Mutating a minibinder against a putative Rhs family protein

The starting design is an 86-residue minibinder that lays three β-strands and their loops against a putative Rhs family protein from Criblamydia sequanensis, possibly a single domain of it. All structures and binding effects here are model predictions, and experiments might show otherwise.

Target: MLKDGGKNYERFDSVKNLAKELKFTQTTTKHMNNPNRFVPRHILAEAILVGERRVDPQNAKDTIKIVQNFVKNKKNYELNIIYKEADKSILHFHYW

Starting design: GSYPVEVFEVELYPKGGEVVAKVFLIRRLYIQTLRVHYDRKTKEFTITDHPDDPIELTPRVRRVIREAKRSLIALGKKVDAAEANQ

Modelled complex:
Amino acid sequence: MLKDGGKNYERFDSVKNLAKELKFTQTTTKHMNNPNRFVPRHILAEAILVGERRVDPQNAKDTIKIVQNFVKNKKNYELNIIYKEADKSILHFHYW
Amino acid sequence: GSYPVEVFEVELYPKGGEVVAKVFLIRRLYIQTLRVHYDRKTKEFTITDHPDDPIELTPRVRRVIREAKRSLIALGKKVDAAEANQ
């Protein structure tokens, strides 16, 4: 039947919108083009919206550090992002 | 809070005699992957997923695979043309 109690999810529009608006530096653009470093934009965006926000003691002006776990093919990873919120720039990211 | 999001991101790249589409199926902080390989000489496709977390071939996944195949043919032609100019 069509009615499935969980299928009427609200759109995750904030994640989709942020994923489109993310900017990357020359360095993080190289990482996005490297299959061993790549993180999908929607994962980066959701992490920014829901992740733990910390002060980056080494950061430049107006940056924050975001820490968030995600799962890839059933394995857990910790994602770290250095993010400049004013212009939506990804200055650094890595996971392990 | 966050709501489930199911989206696809696709990364296309040449690799040896093939061109490859790596497909990311993304849900709330969860990624599954599969690869579509296109052999530029034989013109055959091979599809592999991650053995520990296989992707169900729903109609939406099958549509993404079909679109990836079209993109791979186009990329293969670009690679062939570039190699012919070397």

On the binder's first strand, Val7 rests against target His42, while Glu9 hydrogen-bonds to that side chain and to the backbone of target Arg41 and His42. On the second, Phe24 covers target Phe38 and Pro40, and Ile26 meets target Pro40, His42 and Ile43. Binder Leu29 and Ile31 flank target Phe70 and make backbone hydrogen bonds with target Val71 and Asn73, as paired strands do. Binder Thr33, His50 and Asp53 gather around Asn73.

Each step mutates the template, the best design so far, and is compared with it. Mutations are always in the binder.

Step 1. When you put V7I/F24W/D53N into the binder, predicted affinity for the target falls sharply. Ile7 still touches target His42, Trp24 keeps target Phe38 and Pro40 while reaching Lys72, and Asn53 adds a hydrogen bond to target Asn73. The binder shifts as a whole, however. The bulky indole may fit poorly, or removing a negative charge beside target Lys74 may be costly.

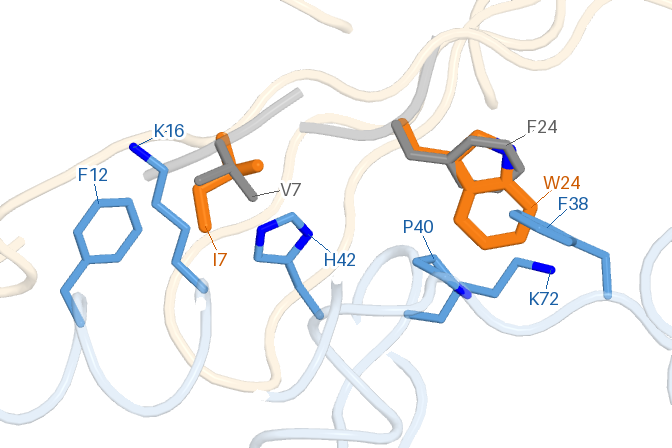
F24W and V7I near target Phe38, Pro40, His42 and Lys72, with old side chains gray, new ones orange and target residues blue. The close-ups each come from a single predicted structure, whose polar contacts are dashed; the discussion ignores those that don't recur across predictions.

Step 2. P4K/E11T/F24W likely disfavors complex formation strongly. The model cannot place this variant with confidence, so there are no new contacts to read. Binder Pro4 and Glu11 only graze the target in the template, whereas Phe24 lies against target Phe38 and Pro40. Tryptophan at 24 is shared with step 1, which makes it a suspect without isolating it.

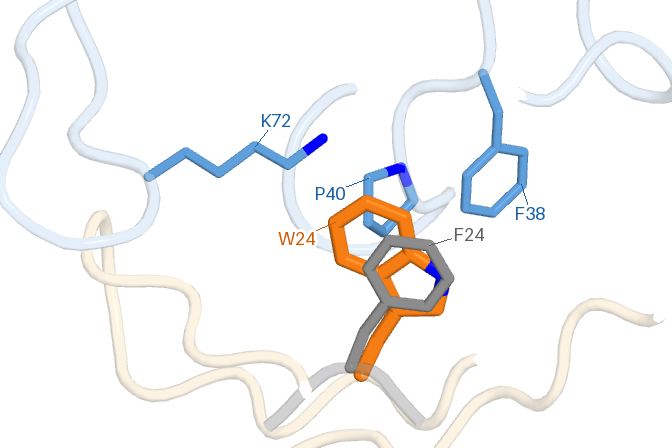
F24W laid onto the template's pose, beside target Phe38, Pro40 and Lys72.

Step 3. V5P/L29D/I31R is expected to weaken binding greatly. No reliable complex emerges. Binder Val5 is peripheral, but Leu29 and Ile31 both lean on target Phe70, and Ile31 also covers target Pro40 and Ile43. Charges are probably hard to bury on this greasy surface, especially with Asp29 near target Glu46 and Arg31 near target Lys72, each facing its own sign.

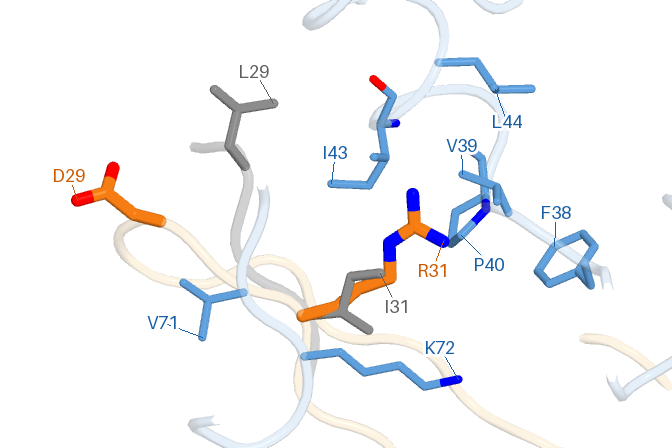
I31R and L29D overlaid on the template's pose, with target Pro40, Ile43, Val71 and Lys72.

Step 4. The way I read the prediction, V5I/V7Y/E9W is a loss for binding. Ile5 gains a backbone hydrogen bond to target Asn8, and Tyr7 stays against target His42. Trp9 touches only target Phe38, giving up all of Glu9's hydrogen bonds to target Arg41 and His42. A carboxylate suits the exposed backbone NH groups at the start of a helix, and an indole cannot accept their bonds, which plausibly explains the loss.

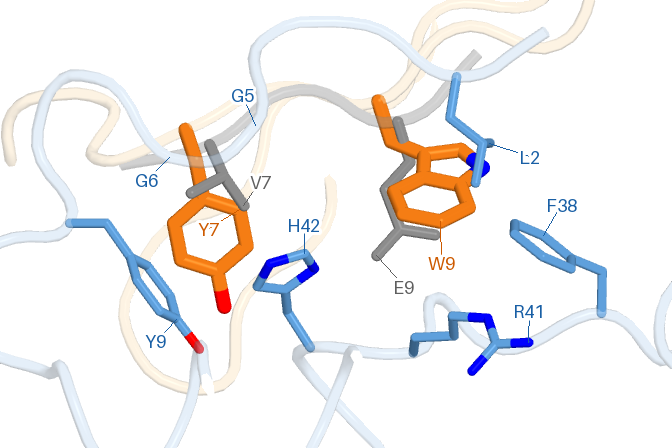
E9W and V7Y near target Phe38, Arg41 and His42.

Step 5. In this binder, V5H/F24Y/R27K boosts predicted binding. His5 settles against target Asn8 and Phe12, where valine hardly reached. Tyr24 keeps the ring contact with target Phe38 and Pro40, and Lys27 makes no lasting contact. Binder Glu11 and Tyr13 now meet target Pro35, and Glu11 also meets Phe38, although Leu29 loses a backbone hydrogen bond to target Glu46. The wider coverage may account for the gain. All three mutations enter the template.

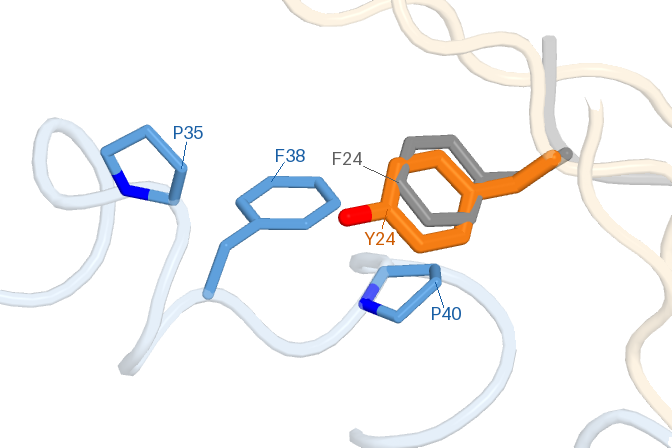
F24Y beside target Pro35, Phe38 and Pro40.

Step 6. When you put Y13W/Y30R/I31G into the binder, computed affinity drops steeply. The variant has no dependable pose. In the template, Tyr13 touches target Pro35, while Tyr30 lies on target Val71 and hydrogen-bonds to the backbone of Lys74. Glycine at 31 removes the side chain that spans target Pro40, Ile43, Phe70 and Lys72, probably leaving a cavity and a floppier pairing strand.

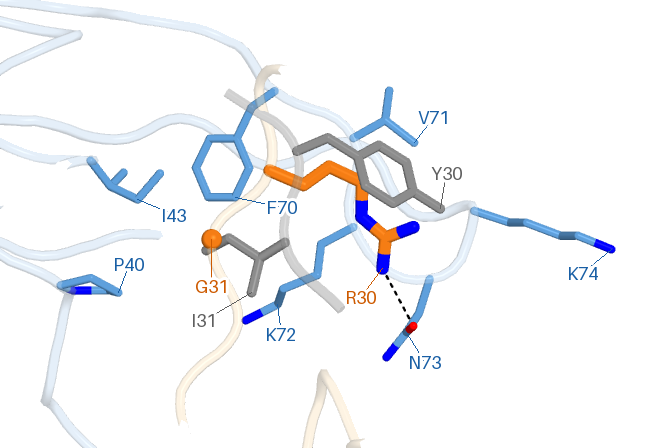
I31G and Y30R with target Pro40, Ile43, Phe70, Val71 and Lys72.

Step 7. E9R/L29F/D53L likely works heavily against complex formation. The position of the binder becomes uncertain. Arg9 puts a positive charge where glutamate accepts hydrogen bonds beside target Arg41. Phe29 may crowd leucine's niche among target Glu46, Gln68 and Phe70, and Leu53 brings a hydrocarbon to the polar target Asn73 and Lys74. Any of these could contribute.

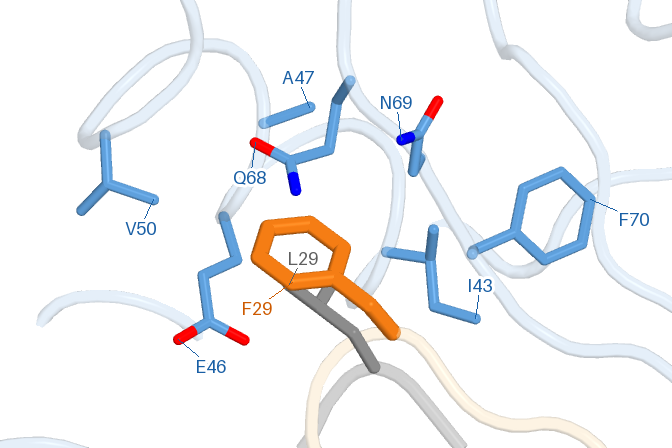
L29F among target Ile43, Glu46, Gln68 and Phe70.

Step 8. Y24M/L29I/D53F is expected to weaken binding severely. Again the model settles on no trustworthy arrangement. All three new residues are hydrophobic, but their shapes may not suit: Met24 lacks a flat ring for target Phe38 and Pro40, and Ile29 branches close to a backbone that pairs with target Val71. Phe53 removes the acid near target Lys74.

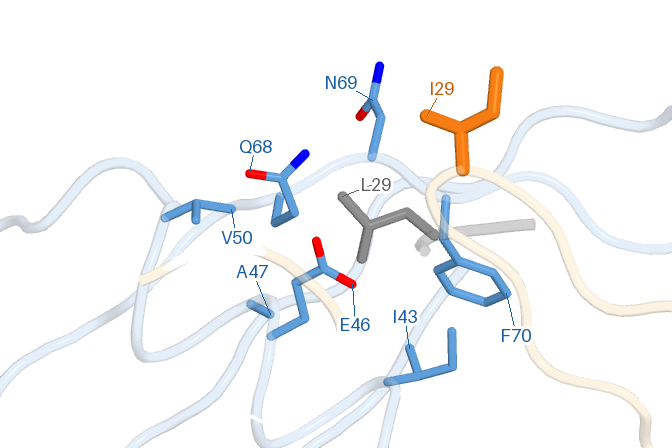
L29I placed on the template's pose, near target Glu46, Gln68 and Phe70.

Step 9. As I see the prediction, Y30F/I31T/Q32N is a large loss for binding. These modest changes to the third strand leave the complex unresolved. Phe30 lacks the hydroxyl that can bond to the backbone of target Lys74, and the original Gln32 only brushes target Asn73. Thr31 keeps isoleucine's branching but is smaller and polar, so it probably serves the patch at target Ile43 and Phe70 poorly.

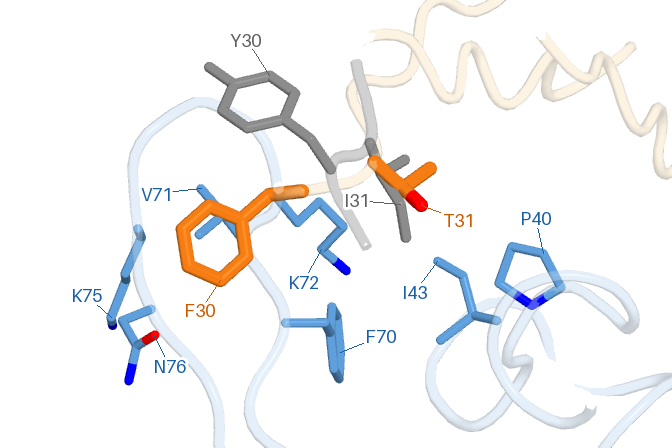
Y30F and I31T superimposed on the template's pose, with target Ile43, Phe70 and Val71.

Step 10. In this binder, E6R/E11A/Y24F does not appreciably alter predicted binding. Arg6 makes no stable contact, and Ala11 largely withdraws from target Pro35 and Phe38. Phe24 covers target Phe38 and Pro40 as tyrosine does. Small gains elsewhere, including binder Leu29 against target Ile43, may compensate. Neither the acid at 11 nor the hydroxyl at 24 seems essential, and the template stays as it is.

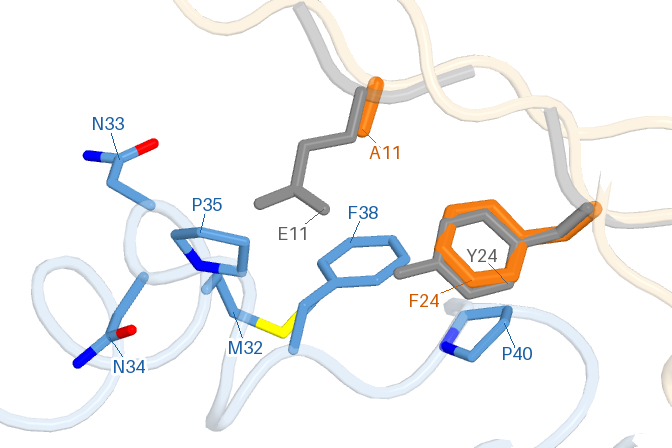
Y24F and E11A beside target Pro35, Phe38 and Pro40.

Step 11. When you put Y3R/Y30P/I31L into the binder, modelled affinity falls a long way. No convincing pose remains. Arg3 replaces a ring that rests on target Tyr9. Proline at 30 lacks a backbone NH and likely distorts the strand between the two residues that pair with target Val71. Leu31 may also fit differently against target Phe70, but beside that proline it cannot be judged.

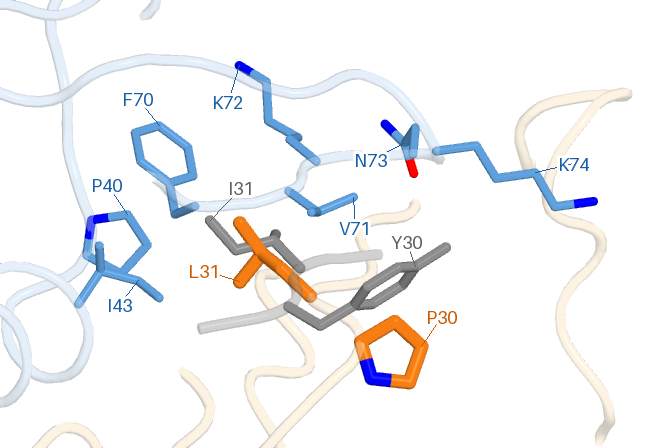
I31L and Y30P set onto the template's pose, near target Phe70, Val71 and Asn73.

Step 12. Y3F/E9D/Y24F likely disfavors complex formation. Phe3 leaves target Tyr9, Phe24 retains only target Phe38, and binder Glu11 and Tyr13 lose contacts too. Asp9 keeps the charge of glutamate but none of its hydrogen bonds to target Arg41 and His42. Since Y24F is tolerated in step 10, the shorter acid is the leading suspect: reach appears to matter as well as charge.

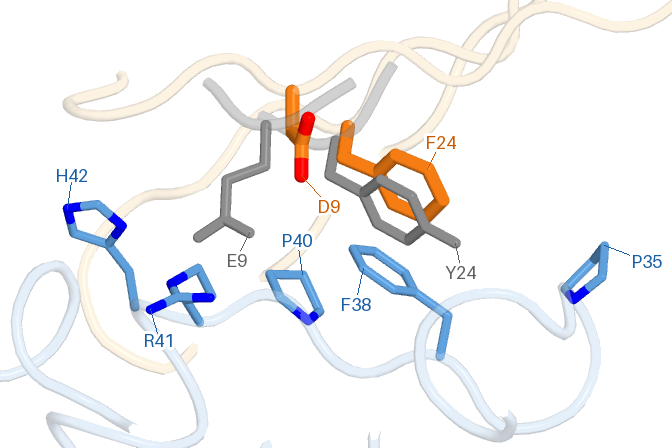
E9D and Y24F with target Phe38, Pro40, Arg41 and His42.

Step 13. P4Y/R28T/H50L is expected to weaken binding substantially. The model is unsure where this variant sits. In the template, Pro4 touches target Tyr9, His50 touches target Asn73, and Arg28 forms a salt bridge with target Glu46 despite lying near target Arg11. Threonine cannot make that bridge and leucine is a poor partner for an amide, but the cause remains open.

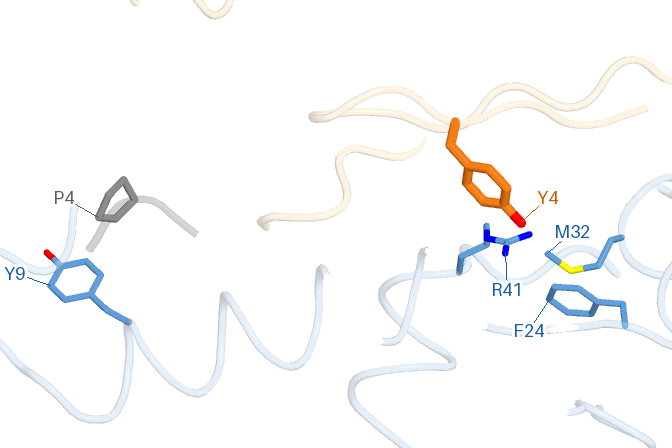
P4Y mapped onto the template's pose, near target Tyr9 and Arg41.

Step 14. By my reading of the model, P4R/L29I/D53N is a major loss for binding. It yields no credible complex. Arg4 replaces the rigid proline beside target Tyr9, while L29I repeats from step 8 and D53N from step 1. These recurrences cast doubt on isoleucine beside target Phe70 and a neutral residue beside target Lys74, though neither is tested alone.

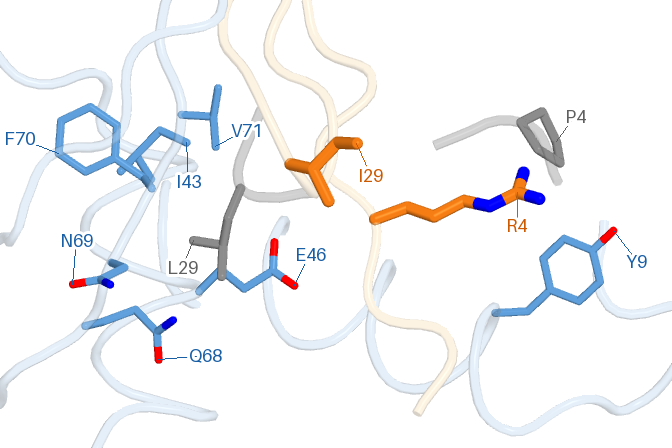
L29I and P4R laid onto the template's pose, with target Tyr9, Glu46 and Phe70.

Step 15. In this binder, H5Y/V7A/I26L reduces predicted binding. Tyr5 keeps target Phe12 but loses Asn8, and the smaller Ala7 keeps target His42 but loses Phe12. Leu26 adds target His42, and binder Leu29 regains its backbone bond to target Glu46. Meanwhile binder Glu11 and Tyr13 leave target Pro35, and the Arg28 salt bridge breaks. A looser fit along the first strand may outweigh the additions.

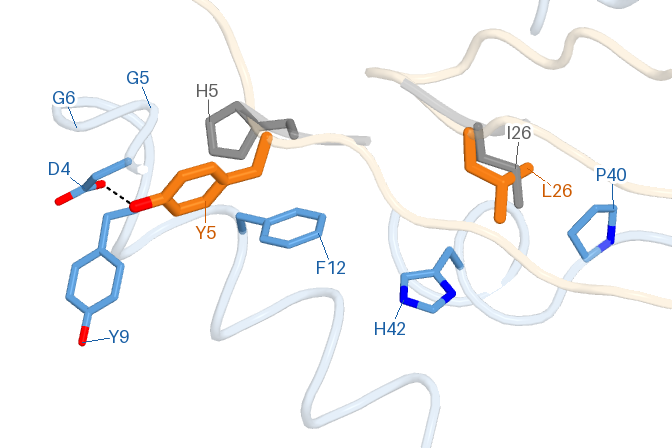
I26L and H5Y near target Phe12, Pro40 and His42.

Step 16. When you put E11M/Y24G/D53E into the binder, predicted affinity declines sharply. Met11 spreads over target Asn33, Asn34, Pro35 and Phe38, but Gly24 abandons target Phe38 and Pro40. Glu53 keeps target Lys74 and loses Asn73, while binder Glu9 and Tyr30 each give up a contact. Removing the ring at 24 is the likeliest cause, and it could mask any benefit from methionine.

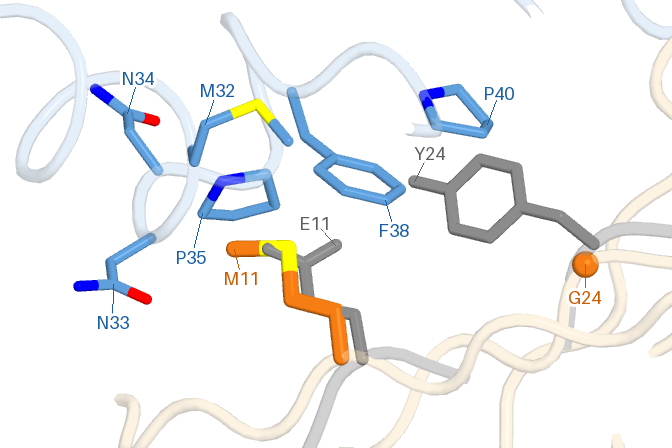
E11M and Y24G beside target Asn33, Pro35, Phe38 and Pro40.

Step 17. E11L/Y30E/L75Y likely favors complex formation. Leu11 holds target Pro35 and Phe38 and adds Asn33, putting a nonpolar side chain against two nonpolar rings. Glu30 stays on target Val71 without tyrosine's hydrogen bond to Lys74, and helical Tyr75 has no persistent target contact. Binder Lys22 gains a hydrogen bond to the backbone of target Pro35, Glu6 reaches target Phe12, and Thr33 meets target Lys72. Leu11 is a plausible contributor, though the three mutations are not separated. All are carried forward.

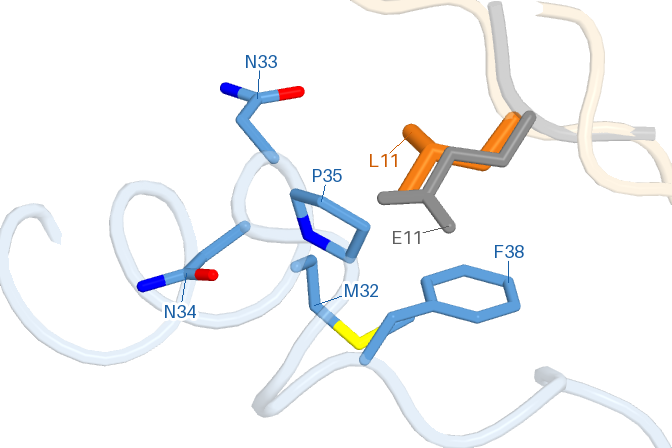
E11L among target Asn33, Pro35 and Phe38.

The step 17 design is the best overall. It carries V5H/E11L/F24Y/R27K/Y30E/L75Y, has a confidently modelled interface, and is predicted to bind far better than the start.

Final design: GSYPHEVFEVLLYPKGGEVVAKVYLIKRLEIQTLRVHYDRKTKEFTITDHPDDPIELTPRVRRVIREAKRSLIAYGKKVDAAEANQ

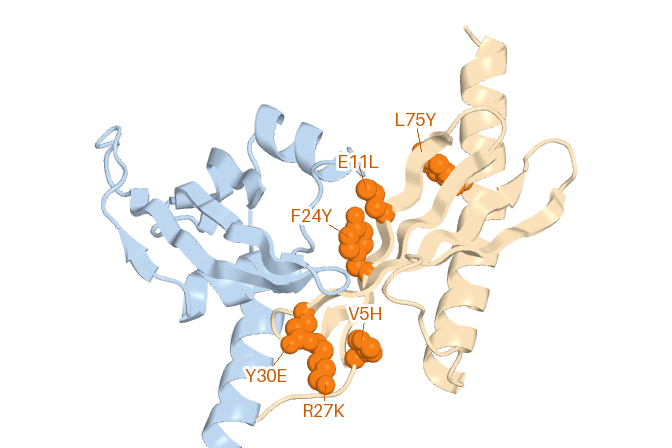
The final complex, with the target pale blue, the binder pale orange and side chains that differ from the start as orange spheres.

For this target, the predictions favor a binder that pairs its backbone with target Val71 and Asn73 and covers the adjoining hydrophobic surface. Binder Leu29 and Ile31 fill that role around target Ile43 and Phe70, supported by Ile26. Target Phe38 and Pro40 appear to want phenylalanine or tyrosine at binder position 24, with leucine at 11 extending the cover to target Pro35. Binder position 9 favors glutamate, long enough to hydrogen-bond to target Arg41 and His42. Valine at 7 suits target Phe12 and His42, and aspartate at 53 suits target Asn73 and Lys74. Position 30 can take tyrosine or glutamate.

The predictions argue against charged, smaller or reshaped side chains at 29 and 31, proline in the pairing strand, tryptophan or a missing ring at 24, and replacing Glu9 or Asp53. Because every mutation is tested alongside others, these preferences are inferences from combinations.